Scientist: The surface this binder covers is mostly loops, with some strand and helix, on 2-amino-4-hydroxy-6-hydroxymethyldihydropteridine pyrophosphokinase, a folate-pathway enzyme from Alphaproteobacteria.

The target sequence is: MSAHRYLVALGSNMRVPGIGGPHAVITAALEALEEAGVAVEAVSPILSTAPIGPSQRRYANAAALVSSDLDPENLLSRAQTIERAFGRRRQGQRWRGRPLDIDLILWDGGVVLSDRLTIPHPAFRTRSFVLAPAAAIAPHWRDPFTGRTLRQLSTRLTAPRPLPRARHTNRVEAARVGP

The starting design, a 71-residue minibinder, is: SEEAEADALYEEFVELYEEYAARRARRRRRGGGDHDDDDDDDFTEKIFEAMKEVAEKLLRLQRRLRRRRRR

Predicted starting complex, target first:
């Protein structure tokens, strides 16, 4: 059985009682992954993002390299179990909000296209809060769809663009992918 | 060029994904009990199959481009 390696993105915008604010939630999530048998090989610095628009919530974001014997679908299920535990622990009977998001961004085995899971994650190439931390810990990992490394993708995101992709706000893609 | 073709295929994949995701989100909002949902489900499945076809073409092209750079 070969271990699989994954790049994952973690995000939080809510306090969790007994854990703390978004930074502490990300730290606790990494611990939960290890307790579930998913080895954390590297973690980026945790970034704080200022709220944009009417939201007052701050986001915390990080990337991690993990390894596991779980294939992508089973890793997704494990991550979803952890996400639910963070929500359920906060409110017991309530299903209000998701204080933790864990997204699978890249896999060393290549591409997954199923109705539950798309790897490479389709929104990651336009998200600085994913690309910057990912490039910090895995700059040479390559996106199979563009042929570019994470460092190259991060550099392209900060360079001037000929086409204004900001017409479709990143908030729409973030709402689909994140909170 | 093949690089330009790869960029075009990537853009096509993203467009198909966005349509697929939007249709999935509409179905969840509607509750999923309407008879017209069966036709919309069939179209959503066709979009997903097109996504897979474009992704396969793109991956083959990217592999070919990588081999040429190594020679």
């Amino acid at each position: 059985m070969s271990a699989h390696r994954y790049l994952v993105a973690l995000g939080s915008n809510m306090r969790v009682p007994g854990i703390g604010g978004p930074h502490a939630v990300i730290t606790a999530a990494l611990e939960a992954l290890e307790e579930a048998g998913v080895a954390v090989e590297a973690v980026s610095p945790i970034l704080s993002t200022a709220p944009i628009g009417p939201s007052q919530r701050r986001y915390a974001n990080a990337a991690a390299l993990v390894s596991s014997d779980l294939d992508p679908e089973n890793l997704l299920s494990r991550a979803q179990t952890i996400e639910r535990a963070f929500g359920r622990r906060r409110q017991g009977q309530r299903w209000r909000g998701r204080p933790l998001d864990i997204d699978l961004i890249l896999w060393d085995g290549g591409v997954v296209l199923s109705d539950r899971l798309t790897i490479p994650h389709p929104a990651f190439r336009t998200r600085s809060f994913v690309l910057a931390p990912a490039a910090a810990i895995a700059p040479h990992w390559r996106d199979p769809f563009t042929g570019r490394t994470l460092r190259q993708l991060s550099t392209r995101l900060t360079a001037p663009r000929p086409l204004p992709r900001a017409r479709h706000t990143n908030r729409v893609e973030a709402a689909r992918v994140g909170p | 060029s093949e690089e330009a073709e790869a960029d075009a295929l990537y853009e096509e994949f993203v467009e198909l994904y966005e349509e697929y995701a939007a249709r999935r989100a509409r179905r969840r909002r509607r509750g999923g009990g309407d008879h017209d949902d069966d036709d919309d489900d069939d179209f959503t499945e066709k979009i997903f199959e097109a996504m897979k076809e474009v992704a396969e073409k793109l991956l083959r092209l990217q592999r070919r481009l990588r081999r040429r750079r190594r020679r």

How do they meet?

Colleague: All the structures and binding outcomes here come from computation, and none is a measurement. The binder lays two helices across the target. From the first, Y10 hydrogen-bonds to the target's R125, while F13 rests on its L113 and F145. From the second, A55, L58, L59 and Q62 gather around F145. Each trial is compared with the working design, the best one so far.

Scientist: Is Y10F/A21E/Q62N likely to make the binder stickier?

Colleague: No, likely less sticky. Without its hydroxyl, binder position 10 loses the hydrogen bond to the target's R125, and it also leaves T146. The shorter N62 bonds to the target backbone at P144 instead of F145 and T146, and E21 makes no lasting contact. The missing hydroxyl may be the cost, but it isn't tested alone.

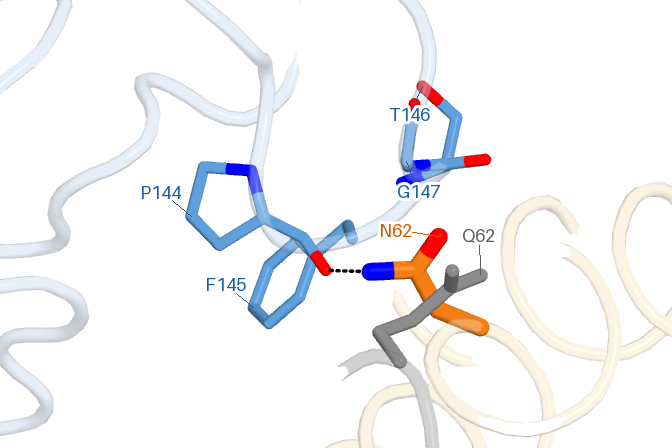
Q62N beside target P144, F145, T146 and G147, with the old side chain gray, the new one orange and target residues blue. Here and below, any dashes link polar atoms that lie close in one sampled model; the text follows the consensus of the predictions, so the two can differ.

Scientist: Would Y10D/L58W/Q62N compromise the binder's hold?

Colleague: Yes, the predicted hold weakens. D10 forms a salt bridge with the target's R125 but gives up the tyrosine's packing on F145 and T146. The bulky W58 reaches all of those residues, and N62 again finds target backbone. The new contacts apparently don't make up for the ring at position 10.

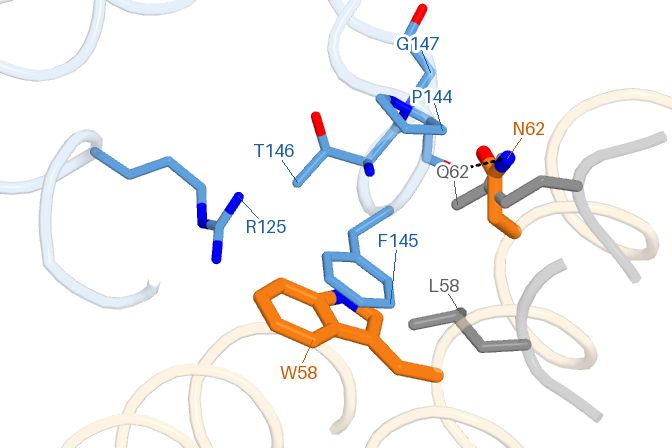
Q62N and L58W with target R125, P144, F145, T146 and G147.

Scientist: E18N/R24L/A55G: good idea or bad idea for binding?

Colleague: Bad idea; predicted binding drops. L24 cannot make the arginine's hydrogen bond to the backbone of target D115. G55 only grazes F145, and the binder's K52 comes off target L113. Position 18 stays out of contact. Glycine removes a packing methyl group and tends to destabilize helices, so either effect could contribute.

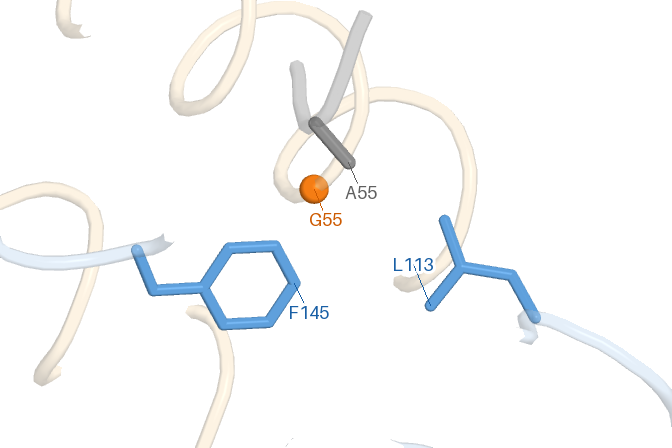
A55G with target L113 and F145.

Scientist: If Y17H/R24K/F43A were the only difference, would binding stay the same?

Colleague: No, it is expected to increase, and this becomes the working design. H17 keeps the tyrosine's contact with target P122 and adds T118, which the binder's F13 now reaches too. K24 preserves the bond to D115's backbone, and position 43 stays off the target. Elsewhere, binder E3 pairs with target R148, and binder R66 moves away from the like-charged target R142. The smaller ring may let the helix settle better, though the three mutations share the credit.

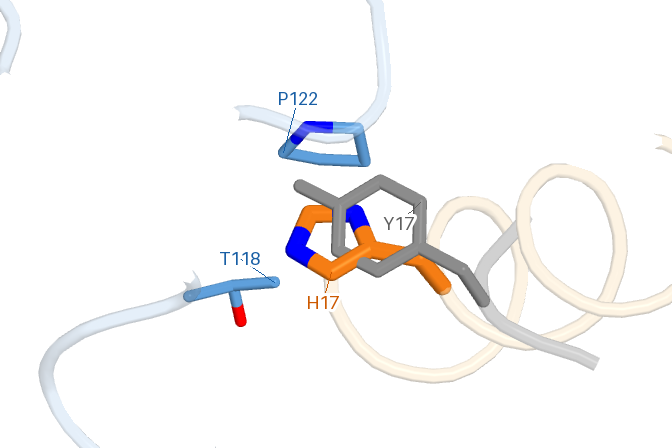
Y17H with target T118 and P122.

Scientist: Does F13L/L59Y/Q62W make it stickier?

Colleague: No, likely far less sticky, and the model cannot place the binder reliably. All three original side chains touch the target's F145, with F13 also on L113 and T118, and L59 on V111 and P144. Shrinking one while enlarging the others could spoil that fit, but the new contacts are unknown.

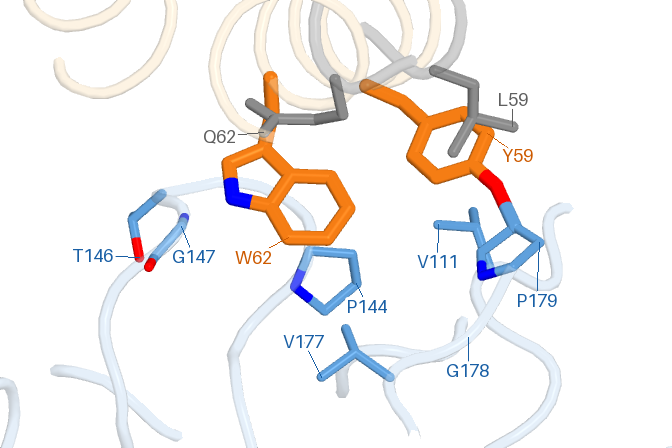
Q62W and L59Y with target V111, P144, T146 and G147, and V177 to P179.

Scientist: Would E3I/F48Y/M51L loosen the hold?

Colleague: Yes, severely, in the prediction. I3 loses the glutamate's salt bridges to target R148 and R156. Y48 keeps its packing on L113 and S114 and adds a hydrogen bond to L113's backbone, while position 51 remains marginal. Removing an acid beside those arginines is the most visible loss.

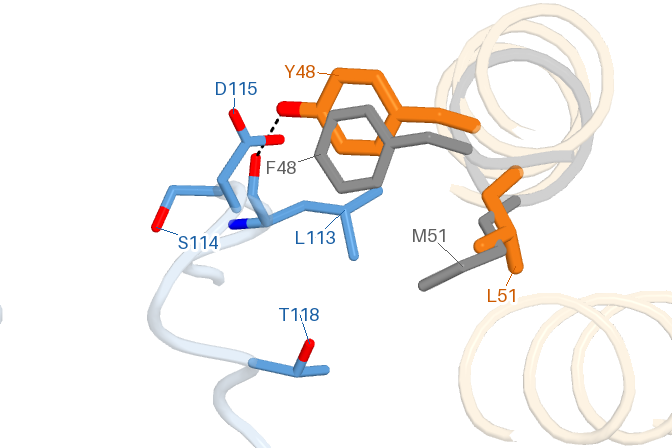
F48Y and M51L with target L113, S114, D115 and T118.

Scientist: Is E3Q/Y20E/L59M a good idea?

Colleague: A bad one; predicted binding falls sharply. The neutral Q3 cannot form the salt bridges either. M59 keeps target V111 and F145 but loses P144, and E20 drops a faint contact with D115, whose charge it shares. The binder's H17 also leaves T118, and its R66 returns near target R142. Several small disruptions may be adding up.

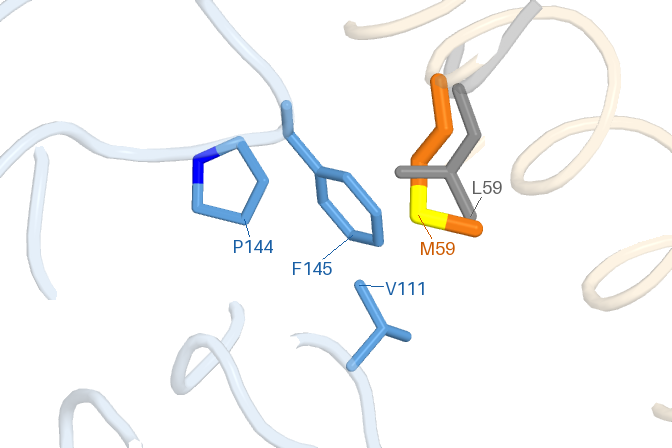
L59M with target V111, P144 and F145.

Scientist: With only D42R/L58M changed, would binding remain the same?

Colleague: No, the model has it increasing, so both mutations join the working design. M58 lies against the target's F145 as leucine does, position 42 makes no lasting contact, and binder K24 actually loses its bond to D115. The contacts don't explain the gain. Flexible methionine might fit the ring better, or R42 might ease repulsion in the binder's run of aspartates.

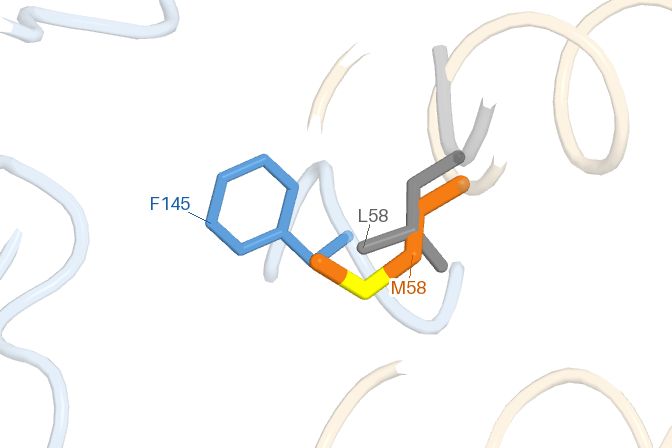
L58M with target F145.

Scientist: Is V14F/Y20H/L59F likely to add stickiness?

Colleague: No, it is likely much less sticky. F14 gains packing on target P122 and A123, H20 only brushes D115, and binder K24 recovers its backbone bond. But F59, while still on V111 and P144, loses F145. I suspect the rigid ring fits poorly where leucine sits, although F14 could also be crowding the interface.

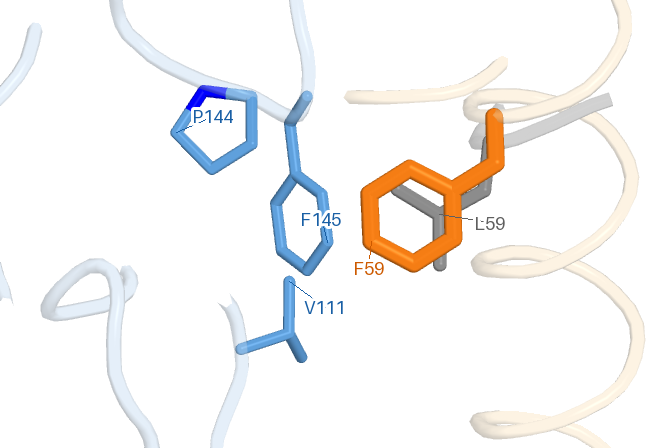
L59F with target V111, P144 and F145.

Scientist: Would A4Y/D7L/L59F compromise the hold?

Colleague: Yes, the computed hold is far weaker, with no trustworthy placement of the binder. In the working design, A4 is off the target, but D7 forms salt bridges with its R125, R148 and R156. Leucine cannot pair with those charges, and F59 brings the same bulk as before. Either could be responsible.

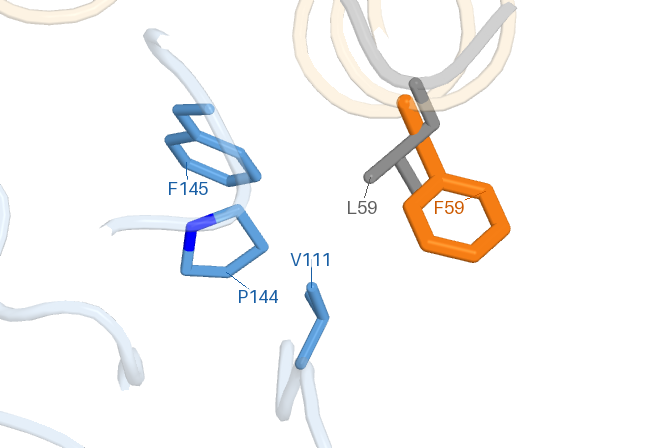
L59F with target V111, P144 and F145.

Scientist: Good idea or bad, E3D/F13Q/L59F?

Colleague: Bad; predicted binding drops steeply, and the binder's position is again uncertain. E3 only skims target R148 by now, and aspartate keeps its charge. Q13, however, puts a polar amide where a ring covers target L113, T118 and F145. Together with F59, that plausibly disrupts the hydrophobic center.

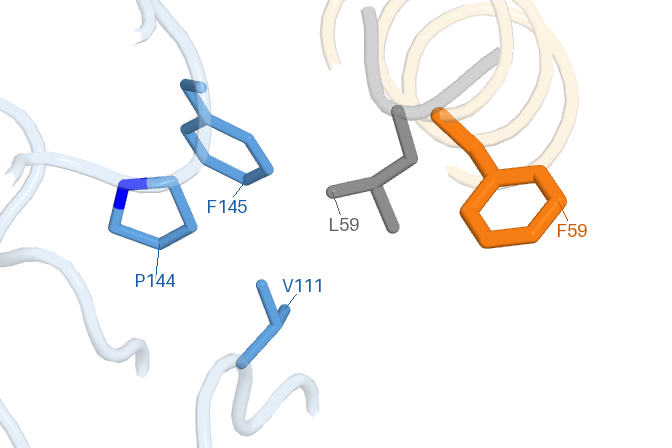
L59F, with the variant laid onto the earlier design's pose, beside target V111, P144 and F145.

Scientist: If A6V/E11D/L65I were the only change, would binding be the same?

Colleague: No, it is predicted to rise, and these carry forward into the working design. V6 reaches target T146, and D11 makes a salt bridge with R125, where neither old residue has a lasting contact. I65 stays clear. The binder's Y10 also trades a hydrogen bond to P122's backbone for bonding and packing with D143. A little more nonpolar surface and a better-placed acid seem to suit this edge.

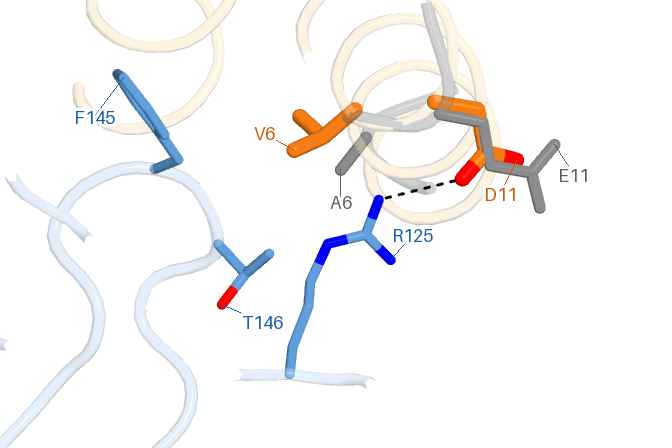
A6V and E11D with target R125, F145 and T146.

Scientist: Does Y20F/Q62N make the binder any stickier?

Colleague: No, likely unchanged, so the working design stays. F20, like tyrosine, hardly meets target D115, though binder K24 gains a salt bridge there. N62 keeps F145, gives up T146 and bonds to P144's backbone, perhaps an even trade. That suggests the earlier losses involving Q62N owe more to the accompanying mutations.

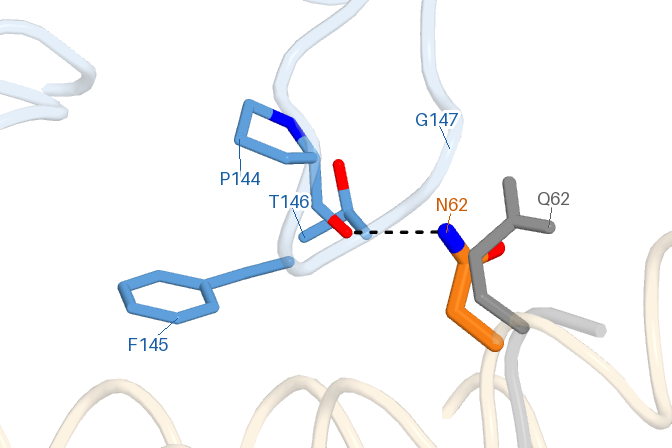
Q62N with target P144, F145, T146 and G147.

Scientist: Would D34S/T44K/Q62N weaken the hold?

Colleague: Unlikely; the modelled hold stays about the same. S34, in the binder's connecting loop, makes no lasting contact, and K44 only brushes target D115. N62 repeats its trade. The binder's Y20 gains a hydrogen bond to D115, with no evident benefit.

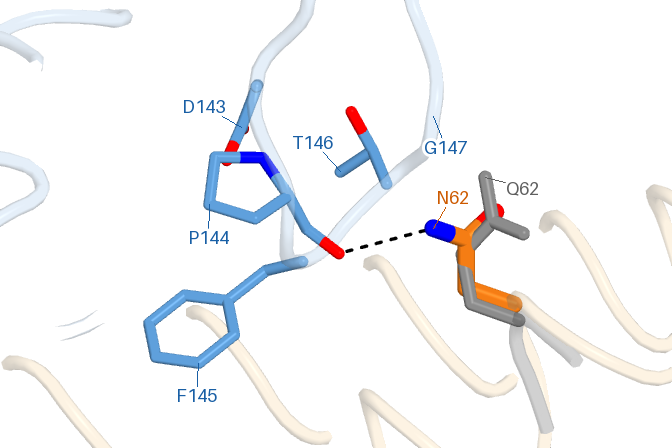
Q62N with target D143, P144, F145, T146 and G147.

Scientist: And Y20F/T44K/Q62N, good idea or bad?

Colleague: Neither, really. Predicted binding holds steady. This time F20 packs against target D115, K44 stays away, and N62 again bonds to P144's backbone. Contacts with D115 come and go, as they might at a solvent-exposed rim.

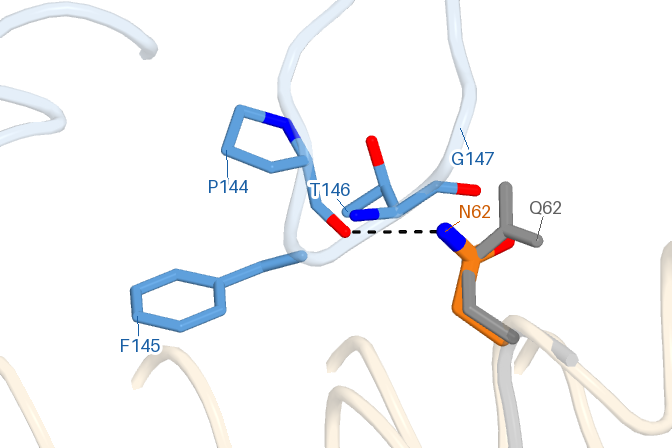
Q62N with target P144, F145, T146 and G147.

Scientist: If E18A/Y20F/H35E were the only difference, would binding remain the same?

Colleague: Yes, it is expected to stay about level. Binder positions 18 and 35 are off the target before and after. F20 rests on target D115 and K24 pairs with it, but again extra contact there seems to buy little.

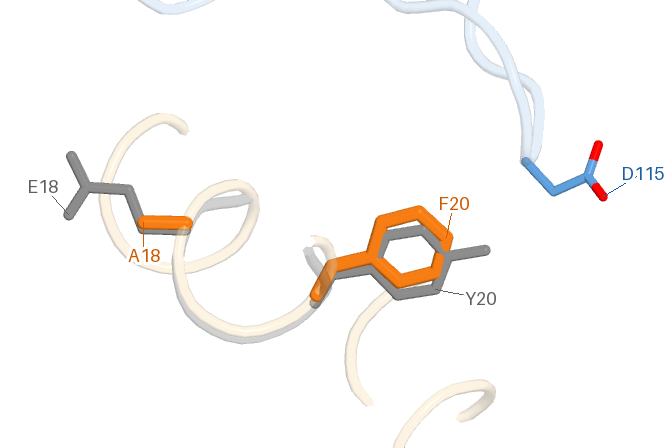
Y20F and E18A with target D115.

Scientist: Is F13M/K24R/A55L likely to be stickier?

Colleague: No, likely far less sticky. M13 keeps target F145 and picks up P122, but abandons L113 and T118. L55 spreads onto V111 and L113, while R24 scarcely reaches D115. The binder's Y10 also loses D143 and T146. Changing side-chain shapes around F145 may displace the neighbors, even when the replacements are hydrophobic.

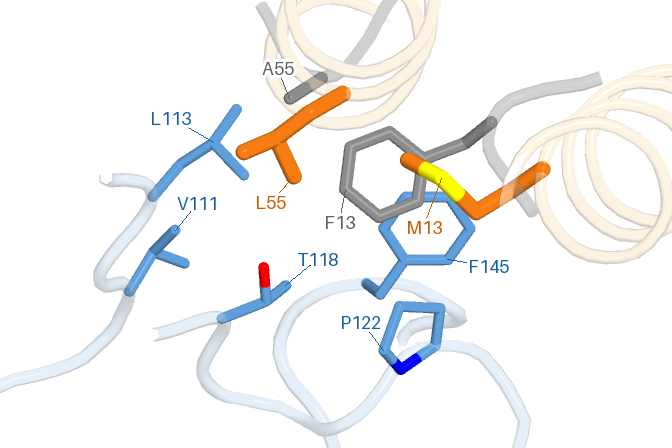
F13M and A55L with target V111, L113, T118, P122 and F145.

Scientist: Would D7G/V14R/K24R compromise the hold?

Colleague: Yes, greatly, according to the model. G7 loses the salt bridges to target R148 and R156, offering only a backbone hydrogen bond to R125. R14 packs on P122 and A123, R24 bonds to D115's backbone, and binder E3 pairs with R148. Those gains fall short, probably because an acid is removed and a positive charge added near the target's arginines.

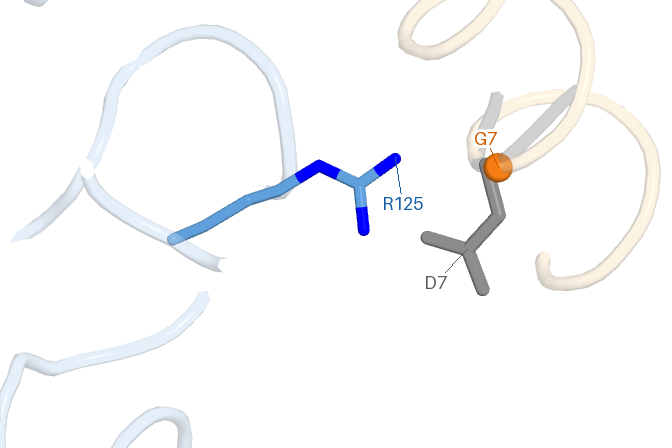
D7G with target R125, the old binder laid onto the new pose.

Scientist: Which design comes out best overall?

Colleague: The one carrying Y17H/R24K/F43A, D42R/L58M and A6V/E11D/L65I. Its predicted binding is far better than the start's, and its interface is modelled with confidence.

Its sequence is: SEEAEVDALYDEFVELHEEYAARKARRRRRGGGDHDDDDDDRATEKIFEAMKEVAEKMLRLQRRIRRRRRR

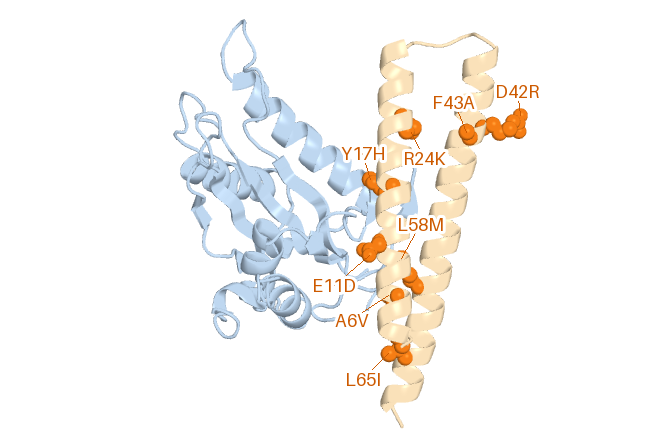
The whole final complex, with the target pale blue, the binder pale orange and side chains that differ from the start as orange spheres.

Scientist: So what does this target want from a binder?

Colleague: The predictions favor a close nonpolar fit around the target's F145, from the binder's F13, a small A55, M58 and L59, with an amide at 62. They favor Y10, whose ring lies across R125, F145 and T146 and whose hydroxyl bonds to D143. Binder V6 on T146, H17 on T118 and P122, and F48 and K52 on L113 extend that patch. Beside it, the target's arginines suit acids: D7 for R148 and R156, D11 for R125, and probably E3 nearby.

They disfavor stripping those acids, replacing Y10 or F13, putting an aromatic ring at 59, and moving away from alanine at 55. Extra contacts at target D115 seem to offer little. Since every trial combines mutations, these preferences for individual positions remain inferences.